# Substitutions in a nanobody modelled against a DUF1330 protein

The target was a DUF1330 domain-containing protein from Actinomycetes.

Target sequence: MHYVIFTRTDQTPDAELGHYLANVGATLDPFYGRLLTFGEPERLEGETRYTRTALLEFPTEDDARAWYRSPAYQELVHWRTQALGHSVDINLLTGAAA

Starting nanobody, numbered sequentially along the chain: EVQLQESGGGLVQAGGSLRLSCAASGRTESIYAEGWFRQAPGKEREFVAEIFVENGRTYYADSVKGRFTISRDNAKNTVYLQMNSLKPEDTAVYYCAALSFGKYIKLYWGQGTQVTVSS

All structures and binding outcomes described here were computed rather than measured.

## 1. Mutant E50Y/Y104V

What E50Y and Y104V produced was far weaker predicted binding than that of the starting design, which remained the incumbent (the best design so far). Binder E50, in CDR2, had formed a salt bridge with target R52 while lying near the similarly charged D14. Y104, in CDR3, had rested on target G25 and hydrogen-bonded to D29. The mutant could not be placed reliably on the target, perhaps because tyrosine lacks glutamate's charge and valine lacks tyrosine's reach and hydroxyl.

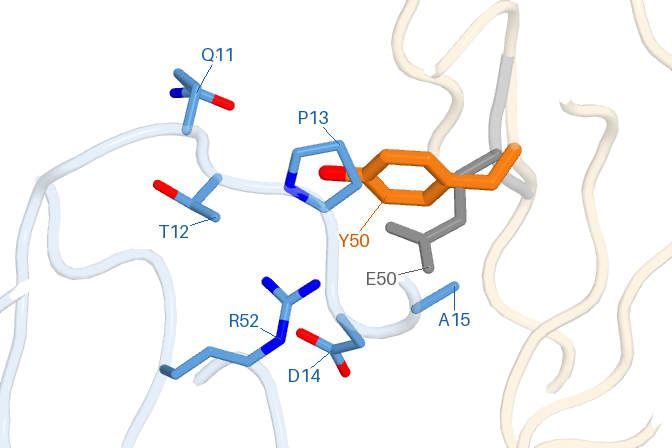
E50Y laid onto the earlier design's pose near target P13, D14, A15 and R52, with the old side chain gray, the new one orange and target residues blue. The close-ups each come from a single predicted structure, whose polar contacts are dashed; the text counts only contacts that most of the models share.

## 2. Mutant R57V/I105M

R57V and I105M seemed to diminish predicted affinity greatly and were discarded. R57, in CDR2, had made a salt bridge with target E40, which valine cannot form. I105, in CDR3, had lain against a hydrophobic patch of target L21, L35 and F38, where flexible methionine may fit less snugly. No dependable complex emerged to tell the effects apart.

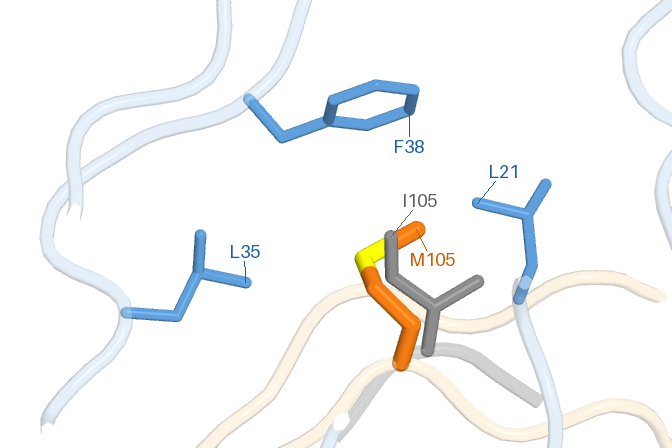
I105M beside target L21, L35 and F38.

## 3. Mutant Y32R/R57Y/L99T/I105W

Carrying Y32R, R57Y, L99T and I105W, the nanobody was probably a far weaker binder than the incumbent, with no credible modelled orientation. Y32, in CDR1, had hydrogen-bonded to target D14 and leaned on F38, while L99, in CDR3, had also met D14. Besides altering both, the mutant gave up the charge facing target E40 and brought bulky tryptophan to the hydrophobic patch. Any of these changes could have been responsible, and none was kept.

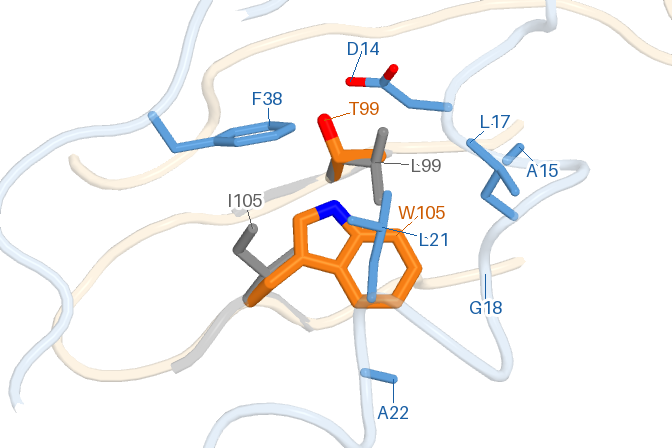
I105W and L99T laid onto the earlier design's pose near target D14, L21 and F38.

## 4. Mutant K106S/L107Q

Under the K106S/L107Q variant, interaction with the target was predicted to be strongly favoured, and this mutant became the incumbent. Both positions lie in CDR3. K106 had made no persistent contact, whereas serine grazed target A22. L107 had touched target A15 and G18; glutamine kept only G18, and binder E50 now met A15.

Removing a long, charged side chain and making its neighbour polar may have let the loop settle better beside this target helix. The small contact changes did not, however, explain so large a gain.

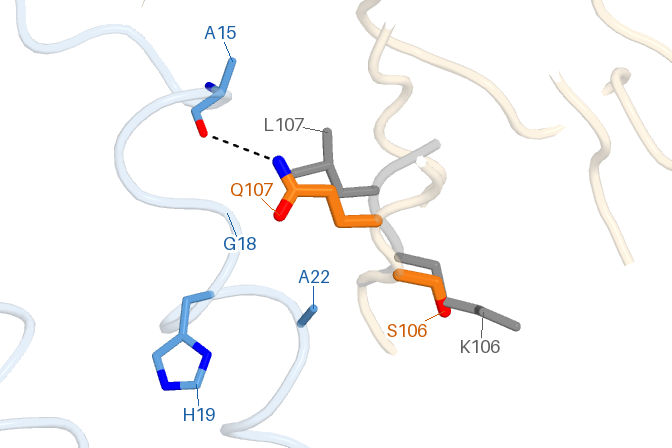
L107Q and K106S beside target A15, G18, H19 and A22.

## 5. Mutant N55D/R57P/L99V/Y104N

The CDR2 and CDR3 substitutions N55D, R57P, L99V and Y104N sharply weakened predicted binding and were dropped. Binder N55 had brushed target E40, the salt-bridge partner of R57, so the mutant put a negative charge near that glutamate while removing a positive one. It also shortened the side chains that had reached target D14, G25 and D29. These were plausible costs, although the binder's placement was too uncertain to check them.

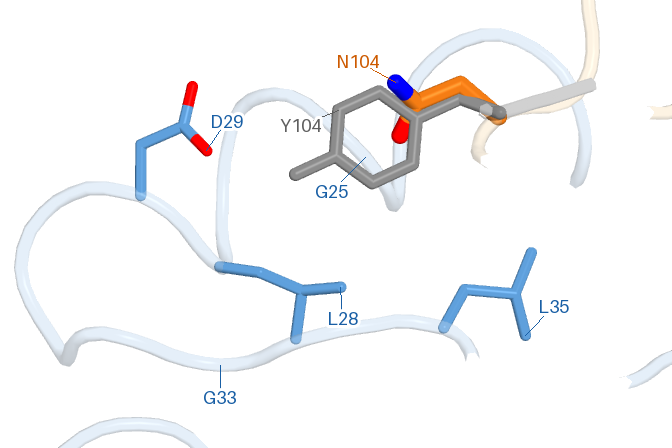
Y104N laid onto the earlier design's pose near target G25, L28 and D29.

## 6. Mutant Y104N/I105L

The binder bearing Y104N and I105L was predicted to stick far worse than the incumbent, which was retained. No trustworthy arrangement of the complex was found. Asparagine can form hydrogen bonds, but may be too short to span target G25 and D29 as tyrosine had. Leucine preserves the greasy character suited to target L21 and F38 but branches differently, so shape may have mattered at either position.

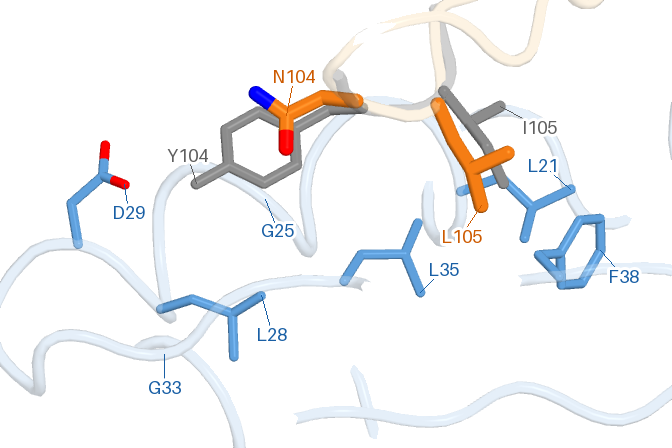
I105L and Y104N beside target L21, G25, D29 and F38.

## 7. Mutant Y59K/I105V/S106I/Q107W

What Y59K, I105V, S106I and Q107W produced was a steep fall in predicted binding, and all were rejected. Y59, in CDR2, had rested against target P13, a natural partner for an aromatic ring. Valine offered less surface to target L21 and F38, while isoleucine and tryptophan added bulk facing A22 and G18. Crowding against that helix was possible, but the modelled position was too doubtful to show it.

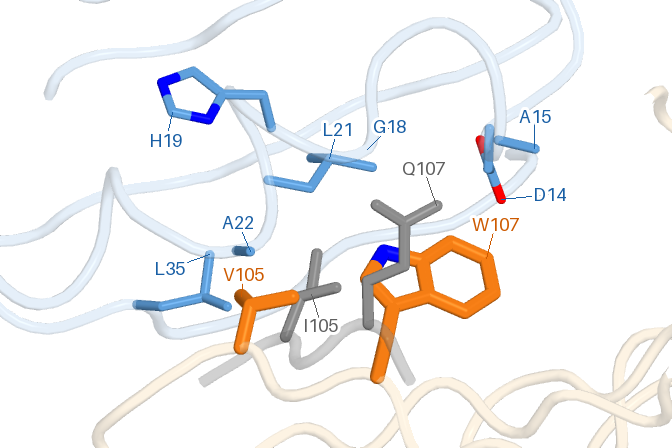
I105V and Q107W beside target G18, L21, A22 and L35.

## 8. Mutant E50D/L99Q

E50D and L99Q seemed to reduce predicted affinity severely and were not adopted. In the incumbent, E50 lay along target P13, D14 and A15 and hydrogen-bonded to the backbone of D14 and A15. Backbone amides at the start of a helix are good partners for a carboxylate, and the shorter aspartate may have reached them less well. Glutamine also made the binder's contact with target D14 polar at position 99. The mutant found no convincing binding geometry.

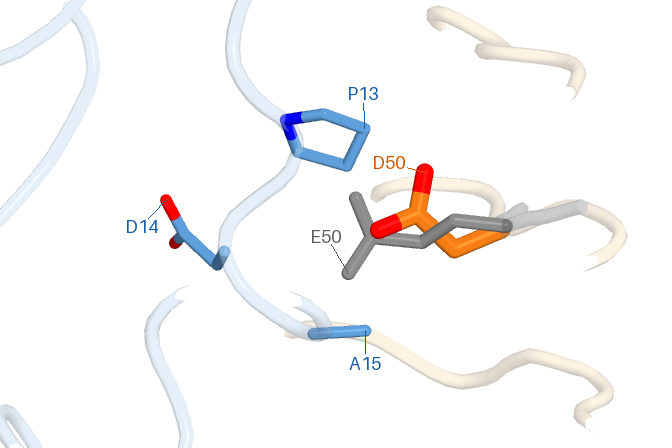
E50D beside target P13, D14 and A15.

## 9. Mutant L99T/S106R

Carrying L99T and S106R, the nanobody was probably a much weaker binder than the incumbent, and neither substitution was kept. Threonine shortened the side chain that had met target D14. Arginine restored a long, positive residue where serine had skimmed target A22, possibly undoing some of the earlier gain. The complex was too poorly defined to confirm either explanation.

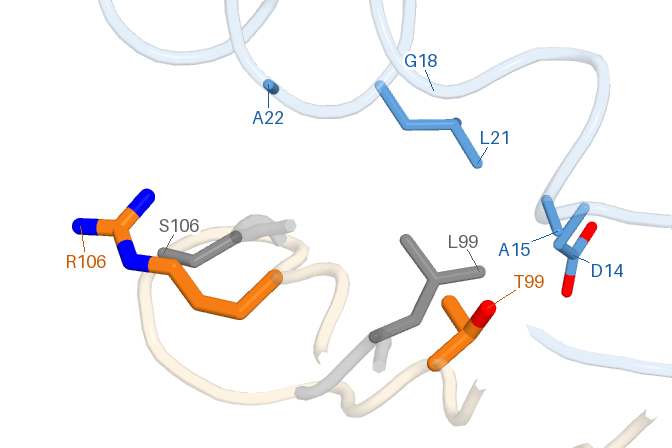
L99T and S106R beside target D14, G18 and A22.

## 10. Mutant F52L/E54K

Under the F52L/E54K variant, interaction was predicted to be favoured, making it the new incumbent. Both substitutions lie in CDR2. Binder F52 had pressed against target D14 and R52, whereas leucine made only glancing contact with that arginine; binder Y32 now lay against D14. Position 54 had no lasting contact before or after.

An aromatic ring at binder position 52 thus appeared dispensable. The charge reversal might have complemented the target's acidic residues from a distance, but the contacts did not establish why the mutant improved.

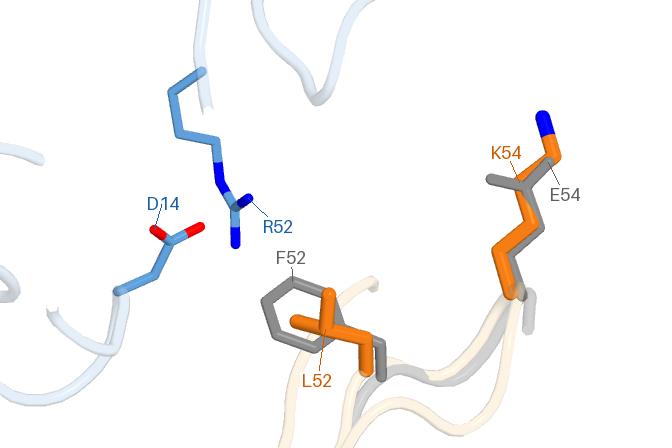
F52L and E54K, with target D14 and R52.

## 11. Mutant I31L/L52K/S100V/F101I

The CDR substitutions I31L, L52K, S100V and F101I strengthened predicted binding and were all carried forward. Where leucine had scarcely met the target, binder K52 lay against target D14 and formed salt bridges with D14 and E40, despite the nearby positive charge of target R52. In CDR3, F101 had covered target L35, T37 and F38, while isoleucine kept only F38. Positions 31 and 100 made no consistent contact in either design.

Elsewhere, binder Y32 gained a hydrogen bond to target R52 and Y104 reached target L28, although E50 now sat near the negative charge of D14. The lysine's charge pairing was an attractive explanation, but it was not tested alone.

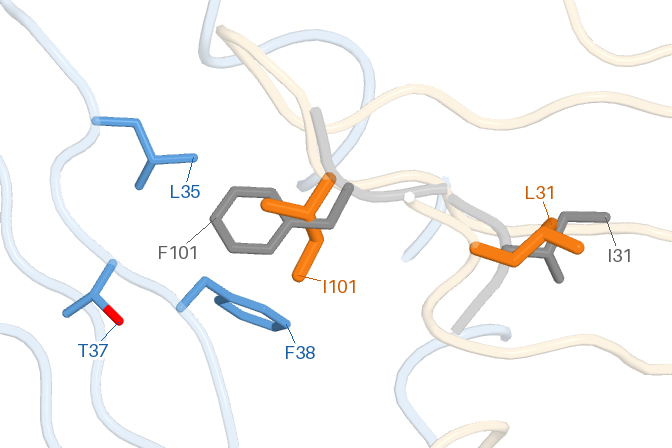
F101I and I31L, with target L35, T37 and F38.

## 12. Mutant E50Q/I105E

The binder bearing E50Q and I105E was expected to stick much worse than the incumbent and was set aside. Glutamine would have removed any repulsion from target D14, but also the charge that suited the backbone of D14 and A15. Glutamate at position 105 put a charge where isoleucine had met target L21 and F38, a likely penalty on a nonpolar surface. The binder could not be positioned with any certainty.

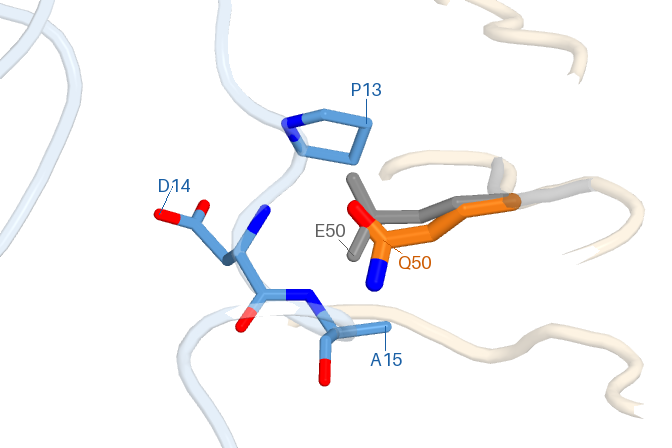
E50Q laid onto the earlier design's pose near target P13, D14 and A15.

## 13. Mutant E50I/L99E

What E50I and L99E produced was far weaker predicted binding, so the incumbent stood. The isoleucine side chain cannot accept the hydrogen bonds that E50 had received from the target backbone, and glutamate at position 99 introduced a negative charge where leucine had touched target D14. Moving the acid between these positions may therefore have cost an attraction and added a repulsion, though no reliable complex was obtained.

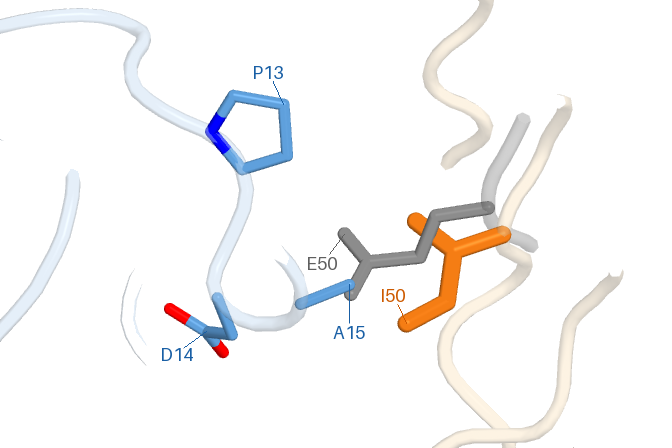
E50I beside target P13, D14 and A15.

## 14. Mutant E50T/R57G

E50T and R57G seemed to diminish predicted affinity drastically and were discarded. Threonine was probably too short to replace glutamate against the backbone of target D14 and A15, and glycine left no side chain to pair with target E40. With both CDR2 interactions disturbed, the binder's location on the target was unresolved.

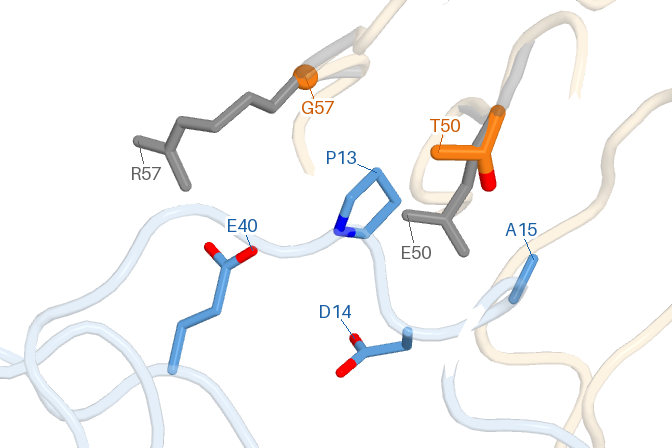
E50T and R57G laid onto the earlier design's pose near target D14, A15 and E40.

## 15. Mutant Y32T/I101P

Carrying Y32T and I101P, the nanobody was probably a far weaker binder than the incumbent, which stayed in place. Threonine kept tyrosine's contact with target F38 and its hydrogen bond to target R52, but lost both the hydrogen bond and the packing with D14. Proline still touched F38, although it may have constrained CDR3.

Binder K52, F47 and Y104 lost packing against target D14, E16 and L28, respectively. New contacts from binder K52, Y59 and L99 to target R52, Q11 and F38 evidently did not compensate. A looser hold on D14 was one plausible cause.

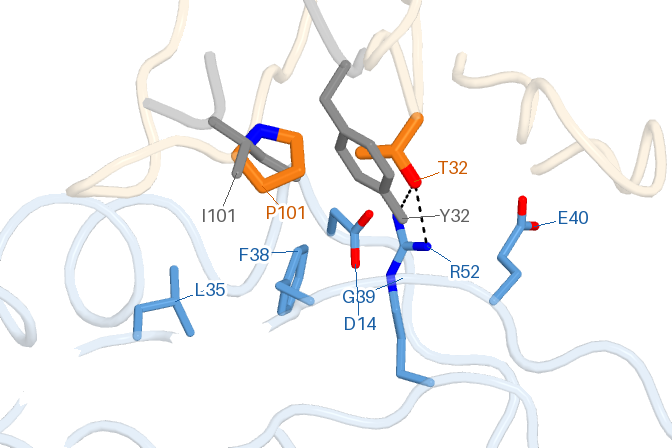
Y32T and I101P beside target D14, F38 and R52.

## 16. Mutant Y32L/E50D/R57Y/Y104D

Under the Y32L/E50D/R57Y/Y104D variant, interaction was predicted to be strongly disfavoured, and it was rejected. Leucine at position 32 retained target F38 but had no hydroxyl for D14 or R52. D50 held on to target A15 and its backbone but lost P13 and D14. Y57 only brushed target E40, with no salt bridge.

Y104 had spanned target G25, L28 and D29, hydrogen-bonding to D29 and the backbone of G33; aspartate reached only G25. Binder K52 and I101 gained contacts with target R52 and L35, but the loss of hydrogen bonds across the interface probably outweighed them.

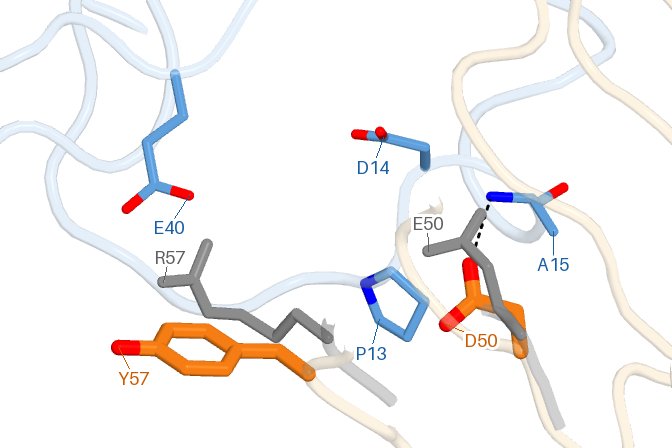
E50D and R57Y beside target P13, D14, A15 and E40.

## 17. Mutant Y32K/Y59T

The CDR1 and CDR2 substitutions Y32K and Y59T greatly weakened predicted binding, left the binder's placement uncertain and were not retained. Lysine might have paired with target D14, but it would also have approached the positive target R52 and offered no ring to F38. Threonine probably covered target P13 less well than tyrosine had.

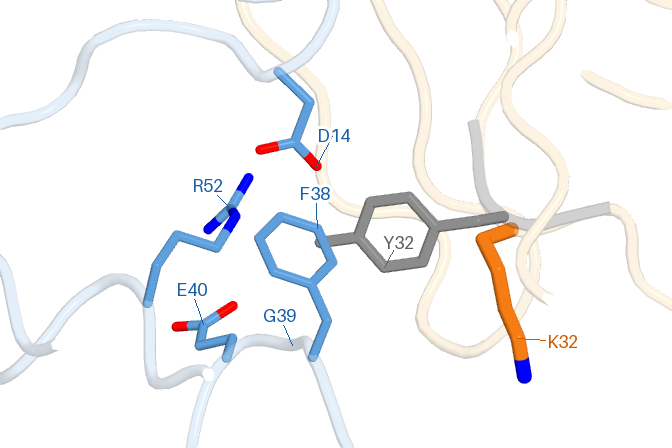
Y32K beside target D14, F38 and R52.

## 18. Mutant K52I/K103R/Y104G/S106D

The binder bearing K52I, K103R, Y104G and S106D was predicted to stick far worse than the incumbent and was discarded. Isoleucine merely grazed target D14 and R52, forfeiting lysine's salt bridges to D14 and E40. G104 lost all of tyrosine's contacts and only skimmed target L35. In the same loop, R103 and D106 kept their predecessors' faint contacts with target L35 and A22.

Binder E50 gained packing against target A15 and Y59 a hydrogen bond to target R52, while R57 came near the similarly charged target R49. The losses at binder positions 52 and 104 were the likeliest causes.

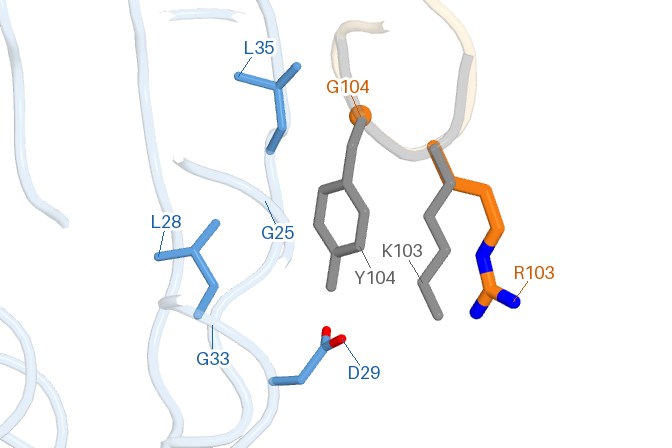
Y104G and K103R beside target G25, L28, D29, G33 and L35.

## The best design and the target's preferences

The best design was mutant 11, which carried I31L, F52K, E54K, S100V, F101I, K106S and L107Q relative to the start. It was predicted to bind far better than the starting nanobody, and its interface was modelled with confidence.

Final sequence: EVQLQESGGGLVQAGGSLRLSCAASGRTESLYAEGWFRQAPGKEREFVAEIKVKNGRTYYADSVKGRFTISRDNAKNTVYLQMNSLKPEDTAVYYCAALVIGKYISQYWGQGTQVTVSS

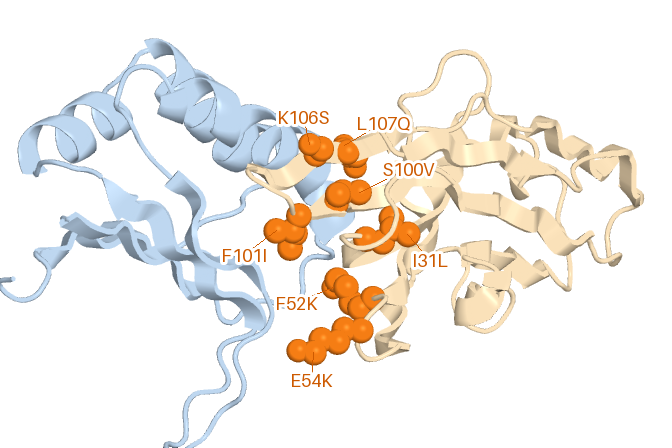
The whole final complex, with the target pale blue, the binder pale orange and side chains differing from the start as orange spheres.

Because substitutions always came in groups, the preferences at single positions remained inferences. Around target D14, the predictions favoured glutamate at binder position 50 to hydrogen-bond with the backbone of D14 and A15, leucine at 99 against D14, and tyrosine at 32 to link D14, F38 and R52. Target E40 was best served by binder K52 and R57, which supplied positive charge, and N55, which supplied a hydrogen bond. Aromatic binder residues F37, F47 and Y59 covered target P13, A15 and E16 between them.

In CDR3, the predictions favoured isoleucine at 105 against target L21 and F38, and accepted isoleucine at 101 against F38. They also favoured tyrosine at 104, long enough to cross target G25 and L28 and hydrogen-bond to D29 and the G33 backbone. Polar serine and glutamine at 106 and 107 suited the helix bearing target G18 and A22.

The predictions argued against shortening or neutralising binder E50, removing positive charge opposite target E40, replacing the tyrosines at 32, 59 or 104, and adding bulk or charge at 106. Every mutant that altered L99 or I105 also fared far worse, even when the replacement was a similar hydrophobic residue.